# Editing a minibinder against a Geomicrobium acetyltransferase

The binder covered a mixed patch on a GNAT family acetyltransferase from an unclassified Geomicrobium, where greasy methionines and leucines lay among charged and polar side chains.

Target: MNESFLHVNTEHLVLRMPQLDDVASVLAIEGHPDTNQFRVKIPVTNEQEAKETLHTWRNNWLESGFGYWAVVESITSEIVGFGGIRQENWQGSPVLNLYYRFSPHVWGRGYAQEMAETALELGKKHVPHVPVVARIQPVNKPSIRLAERLGLCHQPNLDSDHLMVFA

Starting binder: MEKRYRLAGVEVIQSEEGFTLRLPSGRVVRIPAENRELTREEKFLILDLAVKATPELRRAFRELFERNR

Computed backbone of the complex, before any changes:
């Protein structure tokens, strides 16, 4: 259990470990057509798939002591997104995968950047020997711009599976 | 000797014997102070409570995890 990640207050957000009663928000956000516009298949289309996703995220927390957050807007107490950093094995080595997916009604408020900056700061402080990666579809220009604003650089030699890799 | 906390409708009682958790359902969960591996259910319950806990209670939960690795 890494308490530095467990519950974090930022300027506009509360970042916390996902809880079992978040399943409706997982379905609404992870299953939203607009948040999946760059995917061939929406991975979460019903409550059971949302529960499975939530279970996977919570298992990462149990195993690693940190993982993706439920992102709560402080002023409304509404879950407005999911994301952060999660340790994965990628190409034979551990990485911190940067992920974010936000409800469309909060796009443009800087929340993805606010959350991701917090995640990178905590990752550098508490998991400094594991590099951060973001794997982004080339057509997803907003996500590429965010990765660049976070100081990640495109690594063309690491590109795979039709994704650009930022590190 | 006892410390009592209330969060999300759960009463958490910490004593030298361990933790007693009184859930909103009326269910009582006891986690002894003895060094034993926590069950998966106990780990998730503690983690879910730690999300909402004060810094003092989070430290107590962290210590419980460290004793019972």
């Amino acid at each position: 259990m890494n308490e530095s990640f467990l519950h974090v207050n930022t300027e506009h957000l509360v970042l916390r470990m996902p809880q079992l009663d978040d399943v409706a928000s997982v379905l609404a956000i992870e299953g939203h057509p607009d948040t999946n516009q760059f995917r061939v298949k929406i991975p979460v289309t019903n409550e059971q798939e949302a529960k499975e996703t939530l279970h996977t995220w919570r298992n990462n927390w149990l195993e690693s002591g940190f993982g993706y957050w439920a992102v709560v807007e402080s002023i409304t107490s509404e879950i407005v997104g999911f994301g952060g950093i999660r340790q994965e094995n990628w190409q034979g080595s551990p990485v911190l995968n940067l992920y974010y997916r936000f409800s469309p009604h909060v796009w443009g408020r800087g929340y993805a950047q606010e959350m991701a900056e917090t995640a990178l700061e905590l990752g550098k402080k508490h998991v400094p020997h594991v590099p951060v990666v973001a794997r982004i579809q080339p057509v997803n220009k907003p996500s590429i711009r965010l990765a660049e604003r976070l100081g990640l650089c495109h690594q063309p030699n690491l590109d795979s599976d039709h994704l650009m890799v930022f590190a | 000797m006892e410390k009592r906390y209330r969060l999300a409708g759960v009463e958490v009682i910490q004593s030298e014997e361990g933790f007693t958790l009184r859930l909103p359902s009326g269910r009582v969960v006891r986690i002894p102070a003895e060094n034993r591996e926590l069950t998966r259910e106990e780990k998730f319950l503690i983690l879910d409570l730690a999300v909402k806990a004060t810094p003092e209670l989070r430290r107590a939960f962290r210590e419980l995890f460290e004793r019972n690795r």

All structures and binding effects here were computed rather than measured, and could be mistaken.

On the binder's first helix, Lys43, Phe44, Leu47 and Val51 rested against the patch, while Arg40 hydrogen-bonded to target Asn59 and Asp48 formed a salt bridge with target Arg58. From the second helix, Arg62 paired with target Glu3. Below, residues belong to the binder unless labelled as the target's.

## 1. Positions 40, 51 and 59

Put simply, editing Arg40 to Gln, Val51 to Leu and Arg59 to Asn made predicted binding far weaker. No reliable pose emerged. Val51 had nestled against target Leu6, Arg16 and Met17, where leucine may have been too bulky, but losing Arg40's hydrogen bond could also have mattered.

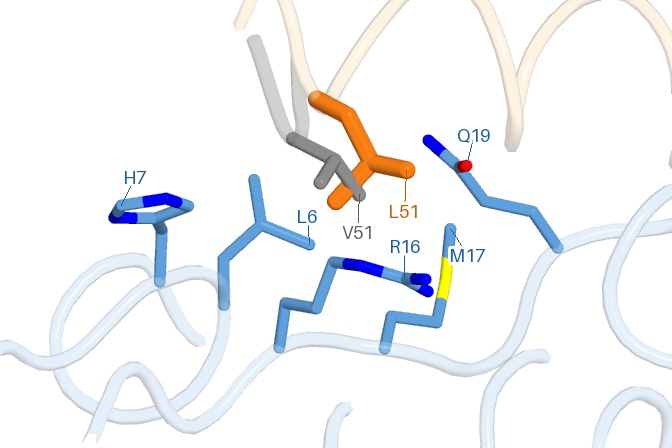
Val51 to Leu near target Leu6, Arg16 and Met17, with the old side chain gray, the new one orange and target residues blue. Here and below, any dashes link polar atoms that lie close in one sampled model; the text counts only contacts that most of the models share.

## 2. Positions 44 and 62

With Phe44 to His and Arg62 to Met, the computed outcome was negative for binding. His44 still lay against target Arg58 and Leu62, though its smaller, more polar ring may have suited them less. Met62 gave up the salt bridge and the contact with target Met1, but reached target Leu6. Neither edit could be blamed individually.

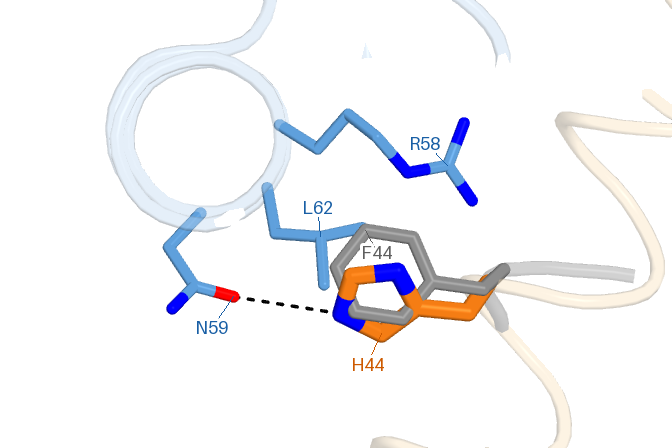
Phe44 to His beside target Arg58, Asn59 and Leu62.

## 3. Position 44

Phe44 was edited to Tyr, and predicted affinity fell sharply, leaving no dependable pose. Tyrosine adds only a hydroxyl, so the spot against target Arg58 and Leu62 apparently tolerated extra length or polarity poorly.

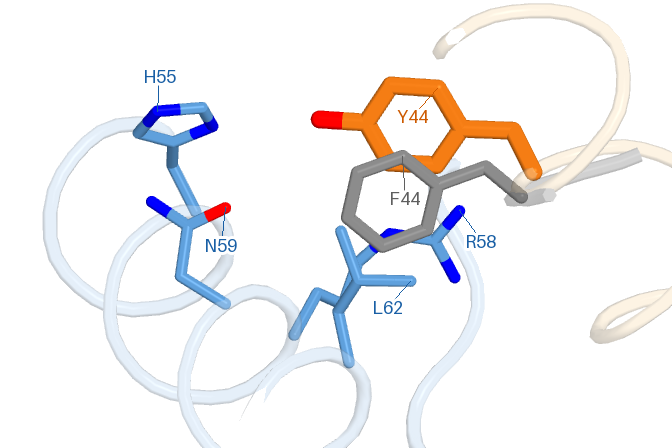
Phe44 to Tyr, laid onto the earlier design's pose, near target Arg58 and Leu62.

## 4. Positions 40 and 50

Editing Arg40 to Ile and Ala50 to Met made the modelled binder hold on far less tightly. Its placement became uncertain. Isoleucine could not supply the hydrogen bond to target Asn59, and methionine may have crowded target Met1 and Leu6, which Ala50 had only grazed.

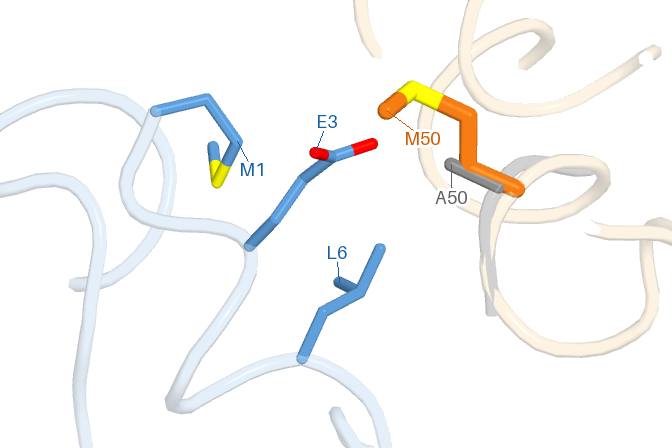
Ala50 to Met near target Met1, Glu3 and Leu6.

## 5. Positions 52, 59 and 62

For Lys52 to Asn, Arg59 to Met and Arg62 to Lys, the computed effect on binding was positive. Lys62 kept the salt bridge to target Glu3 but left target Met1, which Phe65 now touched. Val51 gained a backbone hydrogen bond to target His7 and lost contact with target Leu6. Asn52 and Met59 only brushed the surface, and no single edit could take the credit. All three were carried forward in the best design so far.

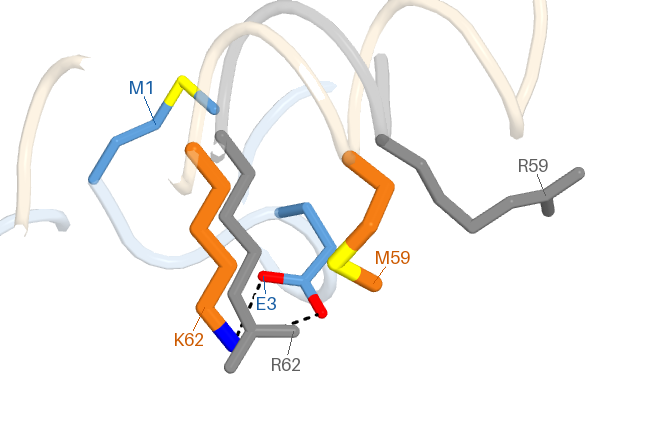
Arg62 to Lys and Arg59 to Met beside target Met1 and Glu3.

## 6. Positions 48 and 66

The binder received Asp48 to Gln and Glu66 to Lys, and its expected affinity dropped steeply, with no convincing pose. Glu66 had made no lasting contact, so the likelier cause was removing the negative charge that paired with target Arg58.

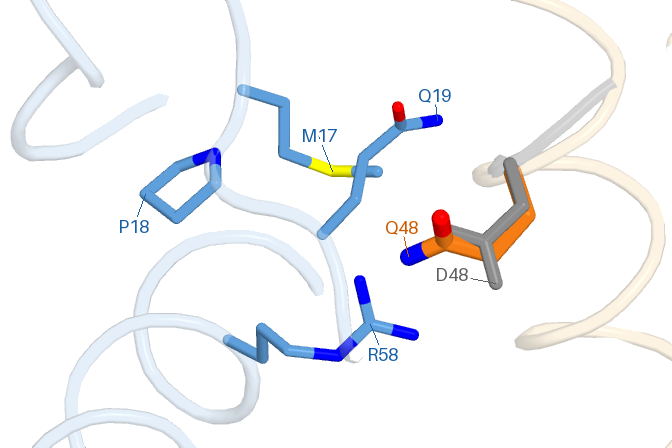
Asp48 to Gln, laid onto the earlier design's pose, near target Gln19 and Arg58.

## 7. Positions 25 and 47

Editing Ser25 to Asp and Leu47 to Ala left a much looser predicted binder, without a settled pose. Ser25 sat in a loop with no steady target contact, whereas Leu47 had bridged target Met1, Met17 and Leu62. Alanine probably left that greasy space unfilled.

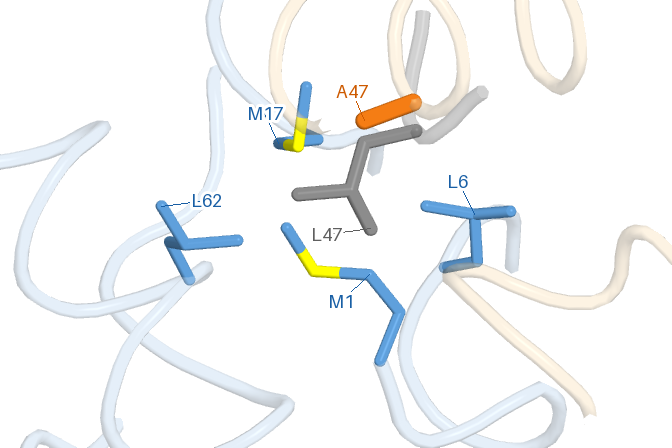
Leu47 to Ala among target Met1, Leu6, Met17 and Leu62.

## 8. Positions 44 and 58

Against the best design so far, Phe44 to Leu with Arg58 to Leu came out negative for computed binding. Leu44 kept the same neighbors, but Leu58 lost the arginine's contact with target Glu3. The binder shifted, touching target Ser4 and Gly65 while Leu47 left target Met1 and Val51 left target His7 and Met17. The new contacts apparently did not compensate.

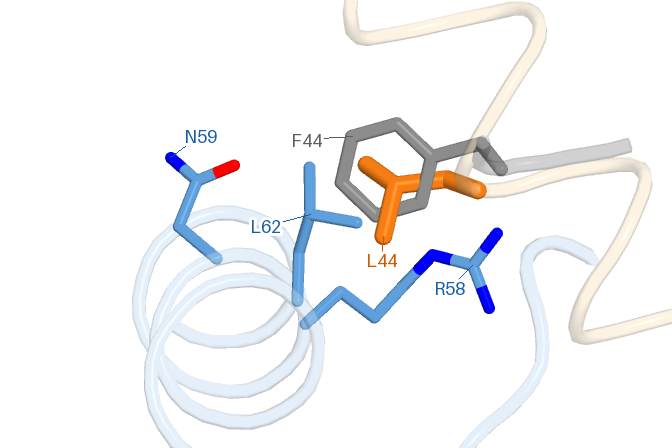
Phe44 to Leu beside target Arg58, Asn59 and Leu62.

## 9. Positions 44 and 58

Phe44 became Asp and Arg58 became Phe, and predicted affinity fell a long way. No trustworthy pose remained. Aspartate might seem a partner for target Arg58, but it removed the broad nonpolar face covering target Leu62. The edit at binder position 58 may have contributed too.

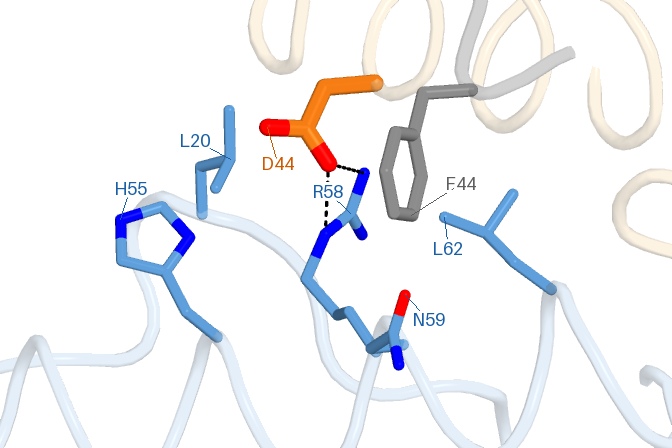
Phe44 to Asp near target His55, Arg58 and Leu62.

## 10. Positions 59 and 62

Put simply, Met59 to His and Lys62 to Ile tightened predicted binding. His59, in the second helix, hydrogen-bonded to target Glu3 and lay against it. Ile62 surrendered the salt bridge but packed against target Met1, Glu3 and Leu6. Plausibly, histidine took over the polar job while isoleucine covered greasy surface.

Asp48 also gained a backbone hydrogen bond to target Gln19, Val51 reached target Leu6 and Gln19, and Leu47 left target Leu62. Both edits were kept in the best design so far.

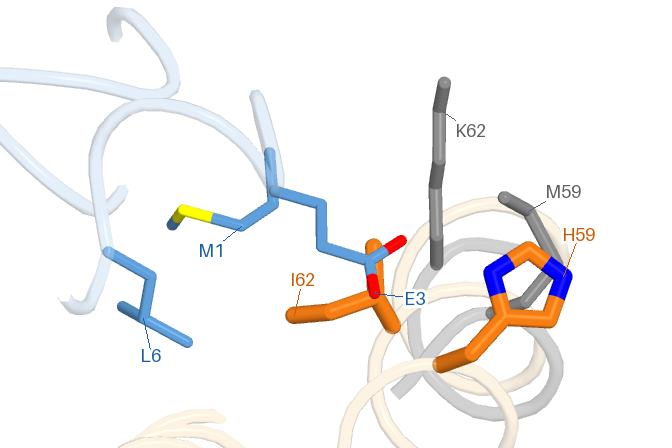
Lys62 to Ile and Met59 to His beside target Met1, Glu3 and Leu6.

## 11. Positions 40, 48 and 66

The computed result of Arg40 to Leu, Asp48 to Phe and Glu66 to Asn was strongly negative for binding, with no credible pose. Each edit replaced a polar partner: Arg40 for target Asn59, Asp48 for target Arg58, and Glu66, by now, for the backbone of target Met1. Their effects could not be separated.

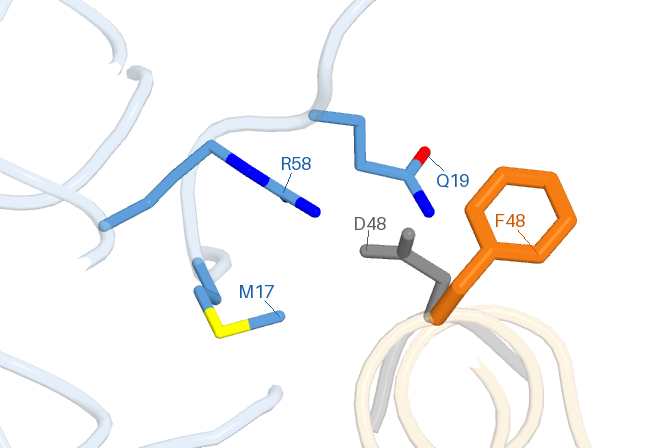
Asp48 to Phe, laid onto the earlier design's pose, near target Met17, Gln19 and Arg58.

## 12. Position 52

Asn52 was edited back to Lys, and predicted affinity rose, making this the best design so far. Both side chains only skimmed target Gln19, and Glu66 stopped packing against target Met1, so the contacts did not explain the gain. Lysine does favor helices more than asparagine, which may have helped the first helix.

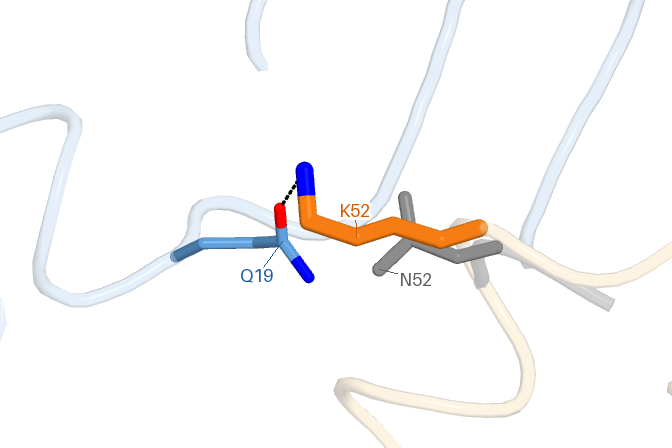
Asn52 to Lys near target Gln19.

## 13. Position 44

Phe44 to Tyr, now on the updated binder, made the predicted grip far weaker. This time there was a pose: Tyr44 lay against target Arg58 and Leu62 and added a hydrogen bond to the backbone of target Asn59. The contacts alone did not explain the drop, though that bond may not have repaid the cost of taking a hydroxyl out of water.

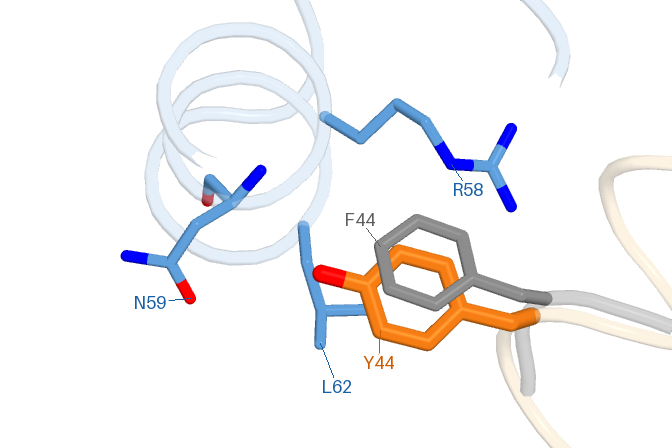
Phe44 to Tyr beside target Arg58, Asn59 and Leu62.

## 14. Position 48

For Asp48 to Asn, the computed effect on binding was heavily negative, and the pose became unreliable. Asparagine is nearly the same shape but neutral, so this lone edit pointed to the salt bridge with target Arg58 as the important feature.

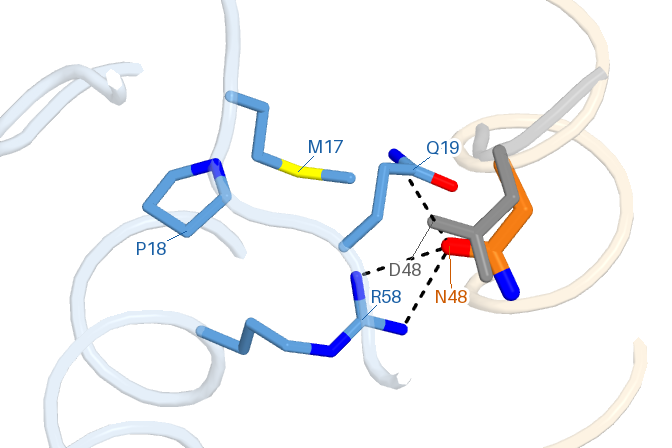
Asp48 to Asn near target Met17, Gln19 and Arg58.

## 15. Positions 40 and 47

With Arg40 changed to Gly and Leu47 to Phe, expected affinity plunged and no clear pose was found. Glycine removed the side chain that bonded to target Asn59 and may have loosened the helix. Phenylalanine may have been too large to fit against target Met1 and Met17.

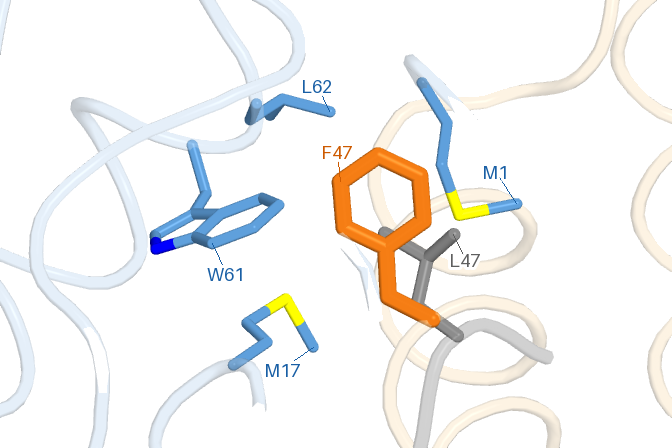
Leu47 to Phe among target Met1, Met17, Trp61 and Leu62.

## 16. Positions 47, 59 and 62

Editing Leu47 to Val, His59 to Arg and Ile62 to Val greatly weakened predicted binding, again without a firm pose. The shorter valines may have fallen short of target Met1 and Met17 at position 47, and of target Leu6 at position 62. Arginine also displaced the histidine that bonded to target Glu3.

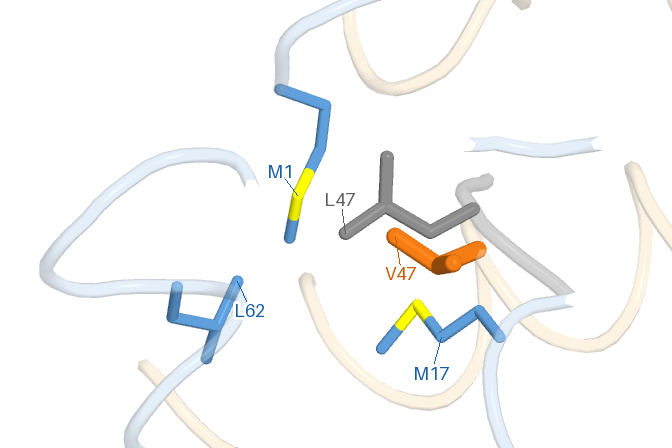
Leu47 to Val near target Met1, Met17 and Leu62.

## What the predictions favor for this target

Design 12 was the best overall, with a confidently modelled interface and far better predicted binding than the start. Its only net edits were Arg59 to His and Arg62 to Ile.

Final binder: MEKRYRLAGVEVIQSEEGFTLRLPSGRVVRIPAENRELTREEKFLILDLAVKATPELRHAFIELFERNR

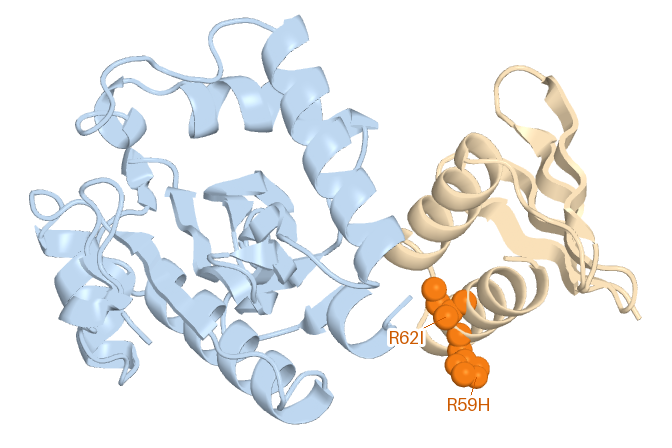
The whole final complex, with the target pale blue, the binder pale orange and side chains that differ from the start as orange spheres.

On the first helix, the predictions favor a nonpolar aromatic ring, Phe44, against target Arg58 and Leu62, and a negative charge, Asp48, paired with target Arg58. Lone edits support both, as well as lysine over asparagine at position 52. They also favor keeping Arg40 for target Asn59, mid-sized Leu47 against the target's methionines and compact Val51 by target Leu6 and Met17, although these were only edited alongside other positions.

On the second helix, they favor His59 hydrogen-bonding to target Glu3 together with nonpolar Ile62 against target Leu6, with Phe65 covering target Met1 and Leu62. The things to avoid are a hydroxyl on the ring at 44, a neutral residue at 48 and, less certainly, resizing Leu47 or replacing Arg40.